# Fitting a nanobody to beta-hydroxyacyl-ACP dehydratase

This site on beta-hydroxyacyl-ACP dehydratase, a fatty acid synthesis enzyme from Pseudomonadota, posed a mixed chemical problem. Hydrophobic side chains lay beside acidic ones, while nearby strands and loops offered backbone groups for hydrogen bonding. A binder had to cover the greasy surface without stranding polar groups away from water.

The target sequence: MTDRQTAPLTIASDHPAFAGHFPGSPIVPGVVLLDEALHVIGQRIGADLSACRIGSMKFLSPVRPGEPVRVCYDAADNGTIRFDILSGERKVASGSVRADDGA

The starting nanobody (VHH): EVQLVESGGGLVKPGGSLRLSCAASGFTISGYLSAWFRQAPGKEREFVSAILPRGTTLYVDSVKGRFTISRDNAKNSLYLQMNSLRAEDTAVYYCAASLGLKSLSGEFEYWGQGTLVTVSS

Modelled complex:
């Protein structure tokens, strides 16, 4: 029932890790998904997420280059930002962070 | 081919500082989630800090404000500056790197052999 904010993620289709690690069947590394998600969330909420306390981080399902992905996130009253990264209805990653001090 | 080699551990008194280094070879560290973990005797390995390709840093609560992770892309190296050390920071510290390819929480593909940090009076 929680209605969360949603934003698309832009993932370079020619990232070097795709070809070097899995020739013929490349995947988007989970670290790229997390890095882009935190960047996008920080821009959208106007917060400095350059140094965070991490609550959790899980990589659940691989993503292929060119596959559309988005981040769904919300901020709880205690300053925790919870997020899921999705492709369609498939959850591919999830996590939580808290920006320390904020100001 | 892939190697992570930690250095900089040692014996230090409480309140002291140490700087850990991790030299990476066989891959470009800046493209990875690069992290420090630690394992105290008789305890499970725990996450300490990480740095993402864009430079975002992540810390557990127990070290935030005391430890600083950094990366030197030209030297392909990861660092952990540890200040205000406490006895509970005594552990073997491991350098680790992940692309997140296995999609499992806490699993990293590459690990160093560890460097011992002892904080004792």
């Amino acid at each position: 029932m929680t209605d969360r904010q949603t934003a698309p993620l832009t993932i370079a289709s020619d990232h070097p890790a795709f070809a070097g690690h899995f020739p013929g069947s490349p995947i988007v590394p989970g670290v790229v998904l997390l890095d882009e998600a935190l960047h996008v969330i920080g821009q959208r909420i106007g917060a400095d997420l350059s140094a965070c306390r991490i609550g959790s981080m899980k990589f659940l399902s691989p993503v292929r280059p060119g596959e559309p992905v988005r981040v769904c996130y919300d901020a709880a009253d205690n300053g925790t930002i919870r997020f899921d990264i999705l492709s369609g209805e498939r959850k591919v990653a999830s996590g939580s962070v808290r920006a320390d001090d904020g100001a | 081919e892939v190697q992570l080699v930690e250095s900089g551990g040692g014996l230090v008194k409480p309140g002291g500082s140490l700087r850990l280094s991790c030299a990476a070879s066989g891959f470009t560290i800046s493209g990875y989630l690069s992290a420090w973990f630690r394992q105290a005797p008789g305890k499970e390995r725990e996450f300490v800090s990480a740095i993402l390709p864009r430079g975002t840093t992540l810390y557990v609560d127990s070290v935030k404000g005391r430890f600083t992770i950094s990366r030197d892309n030209a030297k392909n190296s990861l660092y952990l500056q540890m200040n205000s050390l406490r006895a509970e920071d005594t552990a073997v510290y491991y350098c680790a790197a992940s692309l997140g390819l296995k999609s499992l929480s806490g699993e990293f593909e590459y690990w160093g052999q560890g460097t011992l940090v002892t904080v004792s009076s």

Every structure and effect described here came from computational prediction rather than measurement. A script chose the mutations, all in the binder, and each variant was compared with the working design, the best one up to that point. Residues are numbered sequentially along each chain, not by an antibody scheme, and CDR1, CDR2 and CDR3 are the nanobody's binding loops.

## Arg54Lys/Gly100Tyr

Binder Arg54, in CDR2, lay against target Asp35 and His39 and formed a salt bridge with Glu36. Binder Gly100, in CDR3, only grazed the target. Predicted affinity showed no real departure from the starting design, which remained the working design.

Lysine kept the salt bridge but lost the histidine contact, while tyrosine reached target Phe22, Ile27 and Pro29. Gains and losses may have cancelled.

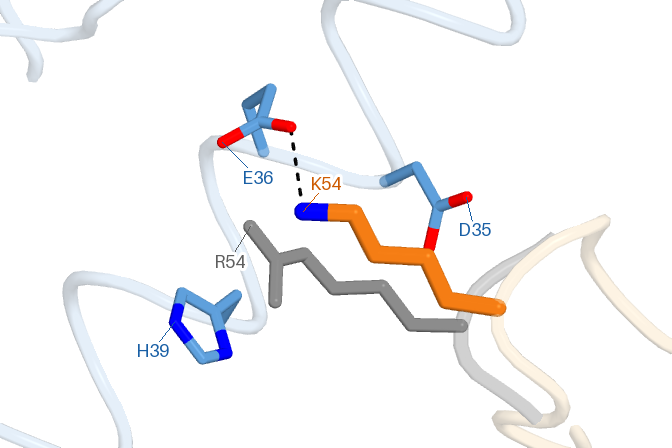
Arg54Lys beside target Asp35, Glu36 and His39, with the old side chain gray, the new one orange and target residues blue. Here and below, any dashes link polar atoms that lie close in one sampled model; some don't hold up in repeat predictions, and the text doesn't count them.

## Arg54Glu/Leu99Arg/Leu101Phe

Binder Arg54 paired with target Glu36. In CDR3, Leu99 touched target His21 and Pro29, and binder Leu101 touched target Phe22 and Ile27. Against the working design, this variant lost heavily on predicted affinity.

No reliable binding arrangement emerged. Glutamate facing two target acids would plausibly be repelled, although the three mutations could not be judged separately.

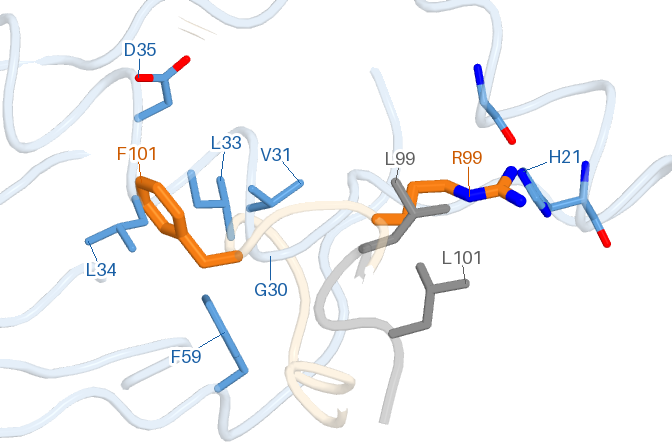
Leu101Phe and Leu99Arg, laid onto the working design's pose, near target His21, Val31 and Phe59.

## Thr56His/Ser98Glu/Ser105Gly

Binder Thr56 rested on target Ser50, binder Ser98 brushed target Val31, and binder Ser105 had no steady partner. Relative to the working design, the variant was predicted to bind worse.

Its placement was too uncertain for contacts to explain the loss.

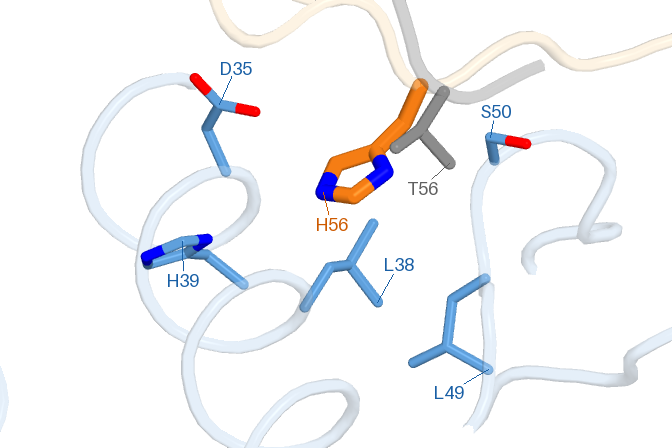
Thr56His near target Leu38, His39 and Ser50.

## Leu52Phe/Tyr59Ile/Gly100Thr

In CDR2, Leu52 sat against target Leu34 and Asp35, and binder Tyr59 shared backbone hydrogen bonds with target Cys52 and Ile54. Binder Gly100 made little contact. Together, the mutations moved predicted binding essentially nowhere, and none was kept.

Phenylalanine additionally reached target Leu38, isoleucine lost the bond to target Ile54, and threonine stayed peripheral. Extra packing may have offset weaker backbone pairing.

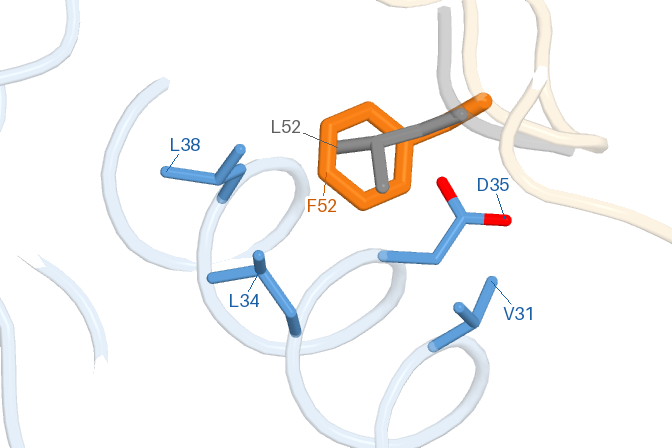
Leu52Phe among target Val31, Leu34, Asp35 and Leu38.

## Leu52Gly/Leu58Ser/Ser103Asp

Binder Leu52 and Leu58 covered target Leu34 and Ile54 respectively, while binder Ser103 skimmed target Phe59. The computed result was a large regression from the working design.

The variant could not be placed with confidence. Removing two leucines probably cost hydrophobic burial, and the new charge may have added a penalty.

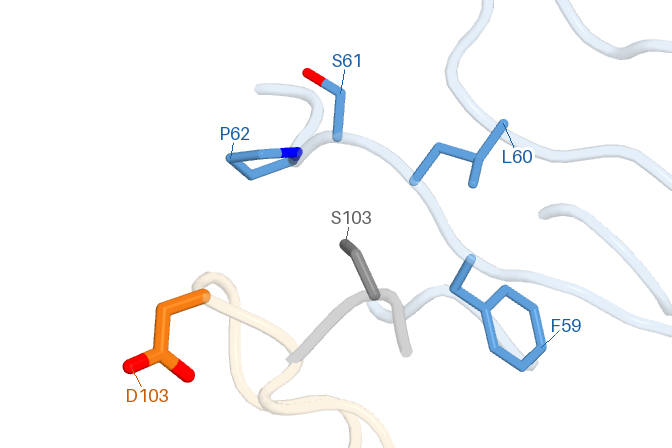
Ser103Asp, laid onto the working design's pose, near target Phe59, Leu60, Ser61 and Pro62.

## Thr56Gln/Ser103Trp

Binder Thr56 contacted target Ser50, and binder Ser103 just reached target Phe59. Predicted affinity declined steeply from that of the working design.

Both replacements were larger, so crowding was possible, but there was no dependable structure in which to check.

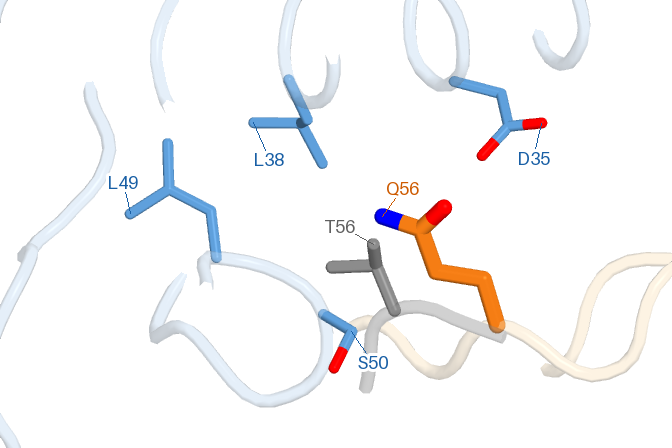
Thr56Gln near target Asp35, Leu38, Leu49 and Ser50.

## Arg54Thr/Leu101Met/Ser105Gln

Binder Arg54 bridged to target Glu36, binder Leu101 met target Phe22 and Ile27, and binder Ser105 lacked a regular contact. This variant lost to the working design by a wide margin in computed affinity.

Its position on the target was unresolved. As with glutamate earlier, the loss of positive charge at binder position 54 was a reasonable suspect.

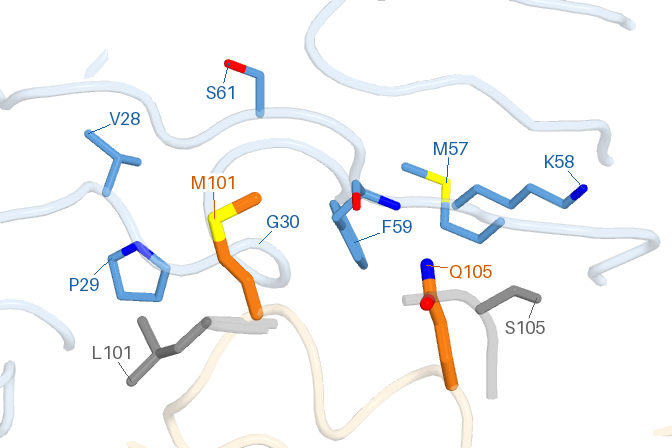
Leu101Met and Ser105Gln with target Pro29, Met57, Lys58 and Phe59.

## Gly55His/Tyr110Thr

Binder Gly55, in CDR2, hardly reached target Ser50, and binder Tyr110, in CDR3, made no lasting contact. Compared with the working design, the variant was expected to bind worse.

No trustworthy pose was available to show why. Either original residue might have supported loop shape, since glycine permits unusual turns and tyrosine often packs within its own protein.

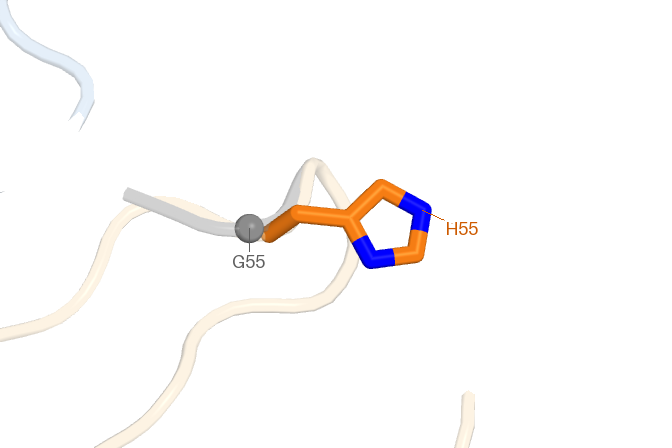
Gly55His, with no target residue close enough to draw.

## Thr57Lys/Gly100Tyr

Binder Thr57, in CDR2, hydrogen-bonded to the backbone of target Ser50 and Cys52. Binder Gly100 lightly brushed target Gly30, Val31 and Phe59. The pair pushed predicted binding upward, and this variant became the working design.

Lysine preserved the backbone pairing and added packing against target Ala51, while tyrosine covered target Ile27 and Pro29. Binder Pro53 and Leu101 also gained contact with target Pro16 and Phe59 respectively. Greater nonpolar burial probably helped. Tyrosine had only tied when combined with Arg54Lys, so the credit belonged to the pair.

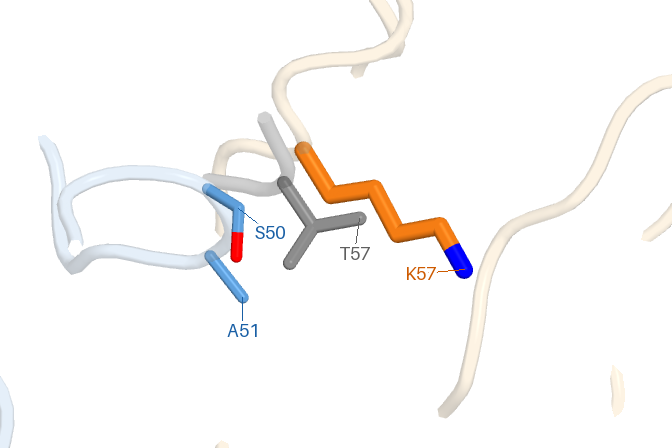
Thr57Lys beside target Ser50 and Ala51.

## Arg54Lys/Ser98Asp

In the new working design, Arg54 engaged target Asp35 and Glu36, while binder Ser98 had no consistent partner. The prediction was a step back from that design.

Lysine held the same partners and aspartate found none. Elsewhere, binder Pro53 left target Pro16, and binder Asp61 lost a salt bridge to target Arg98. The cost may have been indirect, since contacts at the mutated positions did not explain it.

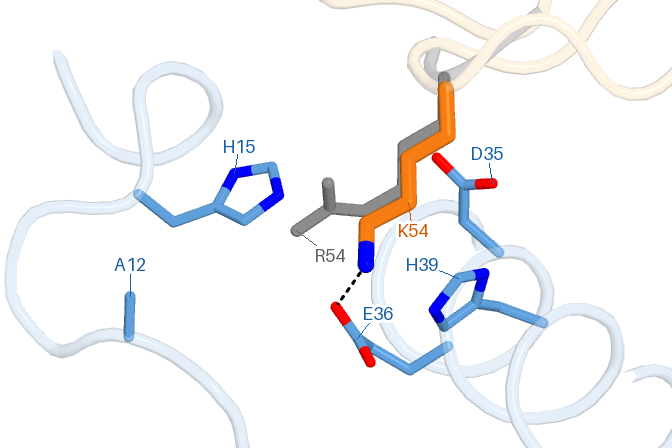
Arg54Lys near target His15, Asp35 and Glu36.

## Thr56Ser/Leu58Tyr

Binder Thr56 and Leu58 leaned on target Ser50 and Ile54 respectively. Modelled affinity fell far below that of the working design.

No convincing complex emerged. Both positions flanked binder Lys57, so trimming one side chain and enlarging the other might have disturbed its backbone pairing.

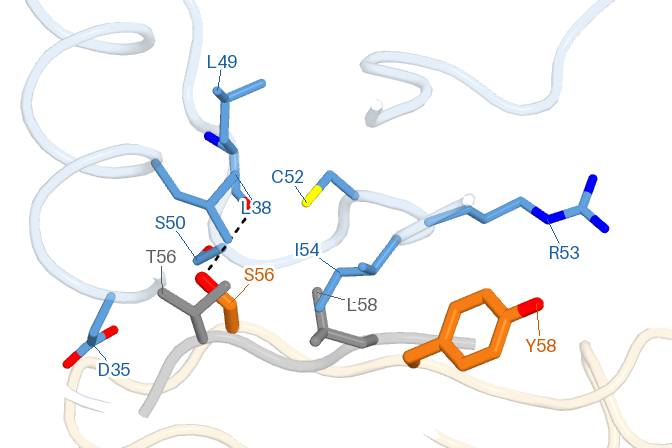
Thr56Ser and Leu58Tyr along target Ser50, Cys52, Arg53 and Ile54.

## Thr56Pro/Tyr59Thr/Leu99Phe

Binder Thr56 touched target Ser50, and binder Tyr59 paired with target Cys52 and Ile54. Binder Leu99 contacted target Ala17 and His21 and made backbone bonds to target Gly30 and Val31. Against the working design, the variant lost on predicted affinity.

Proline kept its contact and phenylalanine packed more widely, but binder positions 59 and 99 both lost their backbone bonds. A new one from binder Tyr100 to target Gly30 apparently did not compensate. Side-chain changes can thus disrupt bonds that only the backbone makes.

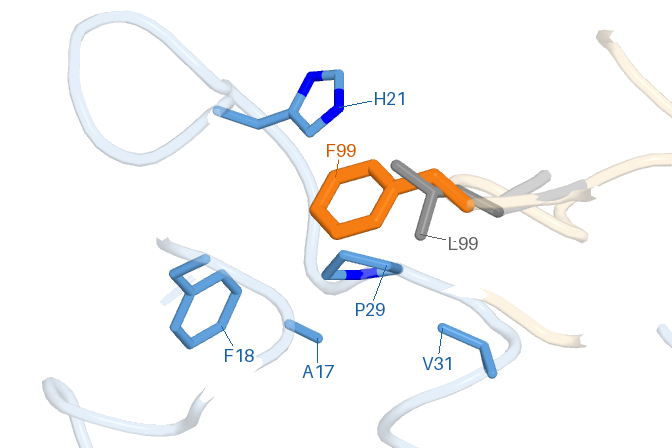
Leu99Phe among target Ala17, His21, Pro29 and Val31.

## Leu52Ile/Arg54Tyr

Binder Leu52 and Arg54 together covered the target's helical Leu34, Asp35 and Glu36. Relative to the working design, this variant was predicted to bind much worse.

Its docking was uncertain. Tyrosine could not supply the salt bridge, consistent with earlier losses of that charge, though isoleucine's branching might also have fitted poorly.

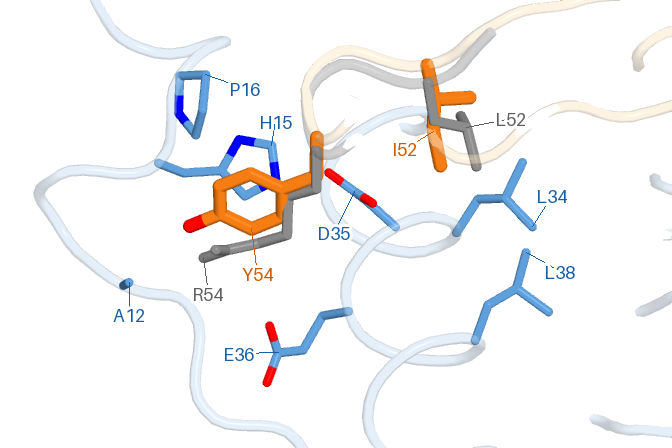
Arg54Tyr and Leu52Ile near target Leu34, Asp35 and Glu36.

## Ser30Thr/Leu99His/Tyr100Thr

Binder Ser30, in CDR1, grazed target Pro16. Binder Leu99 bonded to the backbone of target Gly30 and Val31, and binder Tyr100 covered target Ile27 and Pro29. The mutations pushed computed binding downward.

Binder Thr30 changed little. Histidine hydrogen-bonded to the backbone of target Ala17 but gave up leucine's backbone bonds, and binder Thr100 held no steady contact. A looser CDR3 grip was the likely cause.

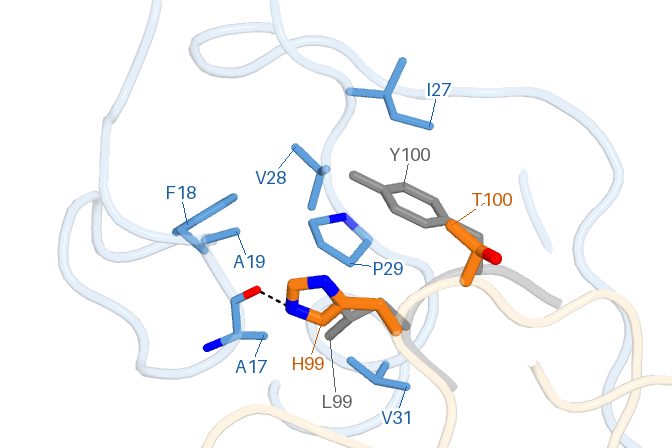
Leu99His and Tyr100Thr near target Ala17, Ile27, Pro29 and Val31.

## Thr56Tyr/Leu58Ile

Binder Thr56 met target Ser50, and binder Leu58 met target Ile54. The modelled outcome was a regression from the working design.

Tyrosine additionally reached target Leu38, His39 and Leu49, and isoleucine retained its partner. However, binder Phe47, Pro53 and Lys57 lost packing against target Ile54, Pro16 and Ala51 respectively. The large ring may have gained local contacts by shifting the wider interface.

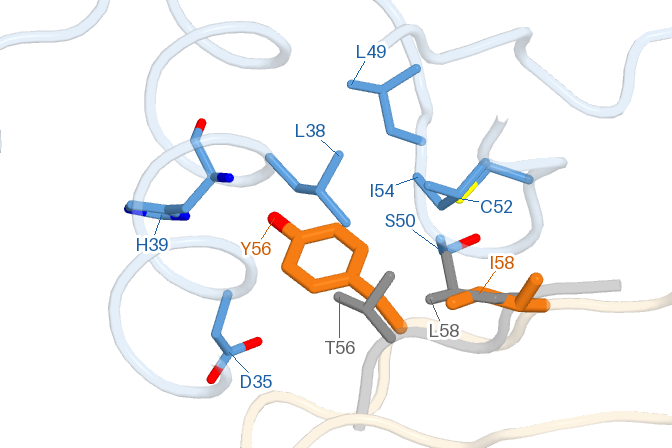
Thr56Tyr and Leu58Ile with target Leu38, His39, Ser50 and Ile54.

## Tyr32Ile/Tyr100Trp

Binder Tyr32, in CDR1, skimmed target Val31, while binder Tyr100 lay across target Ile27 and Pro29. Predicted affinity declined from that of the working design.

Isoleucine remained marginal, and tryptophan kept only target Ile27. Binder Pro53 and Leu99 lost contacts too, suggesting that the bigger ring, the CDR1 change or both had unsettled neighboring loops.

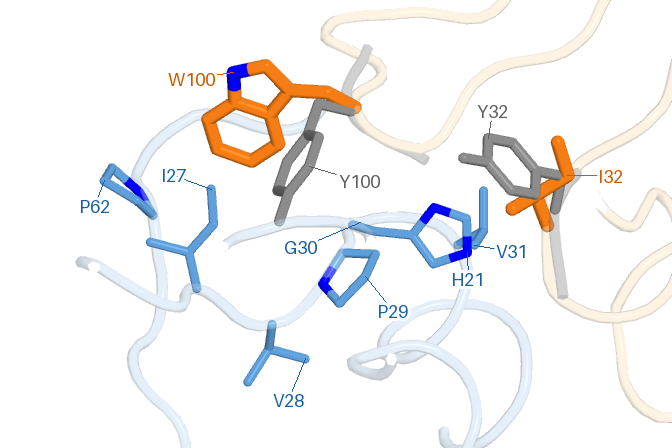
Tyr100Trp and Tyr32Ile near target Ile27, Pro29 and Val31.

## Gly31Asn/Arg54Lys/Leu99Arg

Binder Gly31, in CDR1, brushed target Pro16, Ala17 and Val31. Binder Arg54 engaged target Asp35 and Glu36, and binder Leu99 rested on target Ala17 and His21. Against the working design, this variant won on predicted affinity and replaced it.

Asparagine settled against target Pro16. Lysine kept the salt bridge and added target His15 and Pro16. Arginine retained the backbone bonds to target Gly30 and Val31, which the phenylalanine and histidine variants had lost, and also hydrogen-bonded to the backbone of target Ala17 and Ala19. Its flexible chain and donor-rich tip plausibly suited those carbonyls. Still, Arg54Lys and Leu99Arg had each appeared in losing variants, so context evidently mattered.

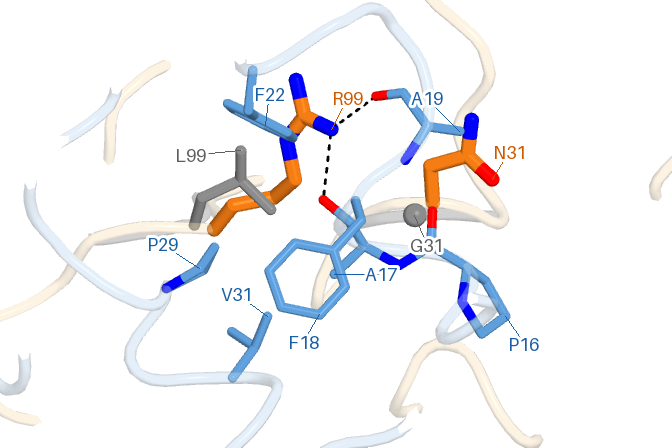
Leu99Arg and Gly31Asn beside target Pro16, Ala17, Ala19 and Val31.

## Ile29Met/Lys102Pro

Binder Ile29, in CDR1, had no stable target contact, while binder Lys102, in CDR3, paired backbones with target Phe59. Relative to the working design, the variant was predicted to bind far worse.

Proline kept that bond, and methionine found no partner. Binder Pro53 traded target Pro16 for Val31, and binder Lys54 left target His15 and Pro16. These shifts did not readily explain so large a drop, though altered internal packing or loop strain might have contributed.

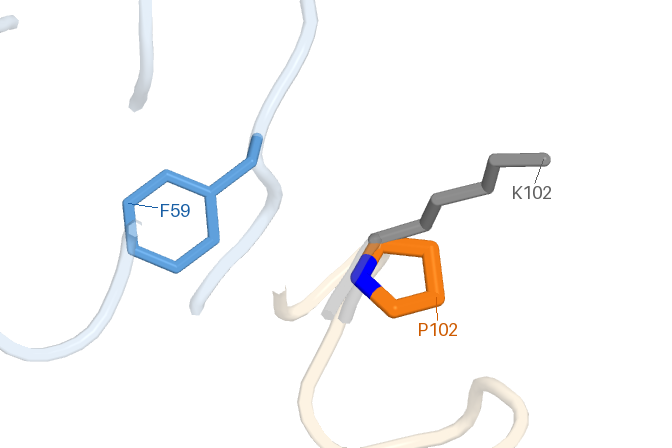
Lys102Pro beside target Phe59.

## The resulting design

The best design carried Thr57Lys/Gly100Tyr and Gly31Asn/Arg54Lys/Leu99Arg. It was predicted to bind far better than the start, with moderate confidence in the modelled interface.

Its sequence: EVQLVESGGGLVKPGGSLRLSCAASGFTISNYLSAWFRQAPGKEREFVSAILPKGTKLYVDSVKGRFTISRDNAKNSLYLQMNSLRAEDTAVYYCAASRYLKSLSGEFEYWGQGTLVTVSS

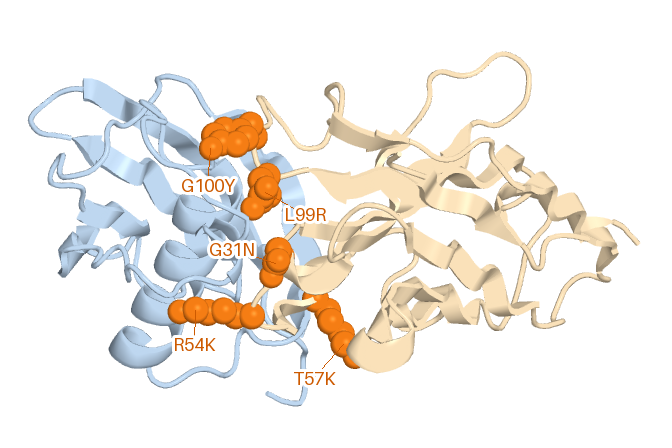
The whole final complex, with the target pale blue, the binder pale orange and side chains that differ from the start as orange spheres.

## What the predictions favored

The predictions favored a binder held by backbone hydrogen bonds. Binder Lys57 and Tyr59 paired with target Ser50, Cys52 and Ile54. Binder Arg99 paired with target Gly30 and Val31, and binder Lys102 and Leu104 with target Phe59 and Met57. Hydrophobic side chains surrounded these bonds, with binder Phe47, Leu58 and Leu104 on target Ile54, binder Leu52 on target Leu34, and binder Leu101 on target Phe59.

The preferred binder had a positive residue at 54 facing target Glu36, lysine at 57, a long hydrogen-bond donor at 99, tyrosine at 100 and asparagine at 31. Because mutations always came in groups, these preferences were inferences about combinations.

The predictions disfavored variants that removed the binder's positive charge at 54, replaced its Thr56 or Leu58, or put an acid at its position 98. Added bulk tended not to pay when it came with lost backbone bonds or lost packing nearby. The favored variants gained contacts while keeping the backbone pairing and the salt bridge to target Glu36 intact.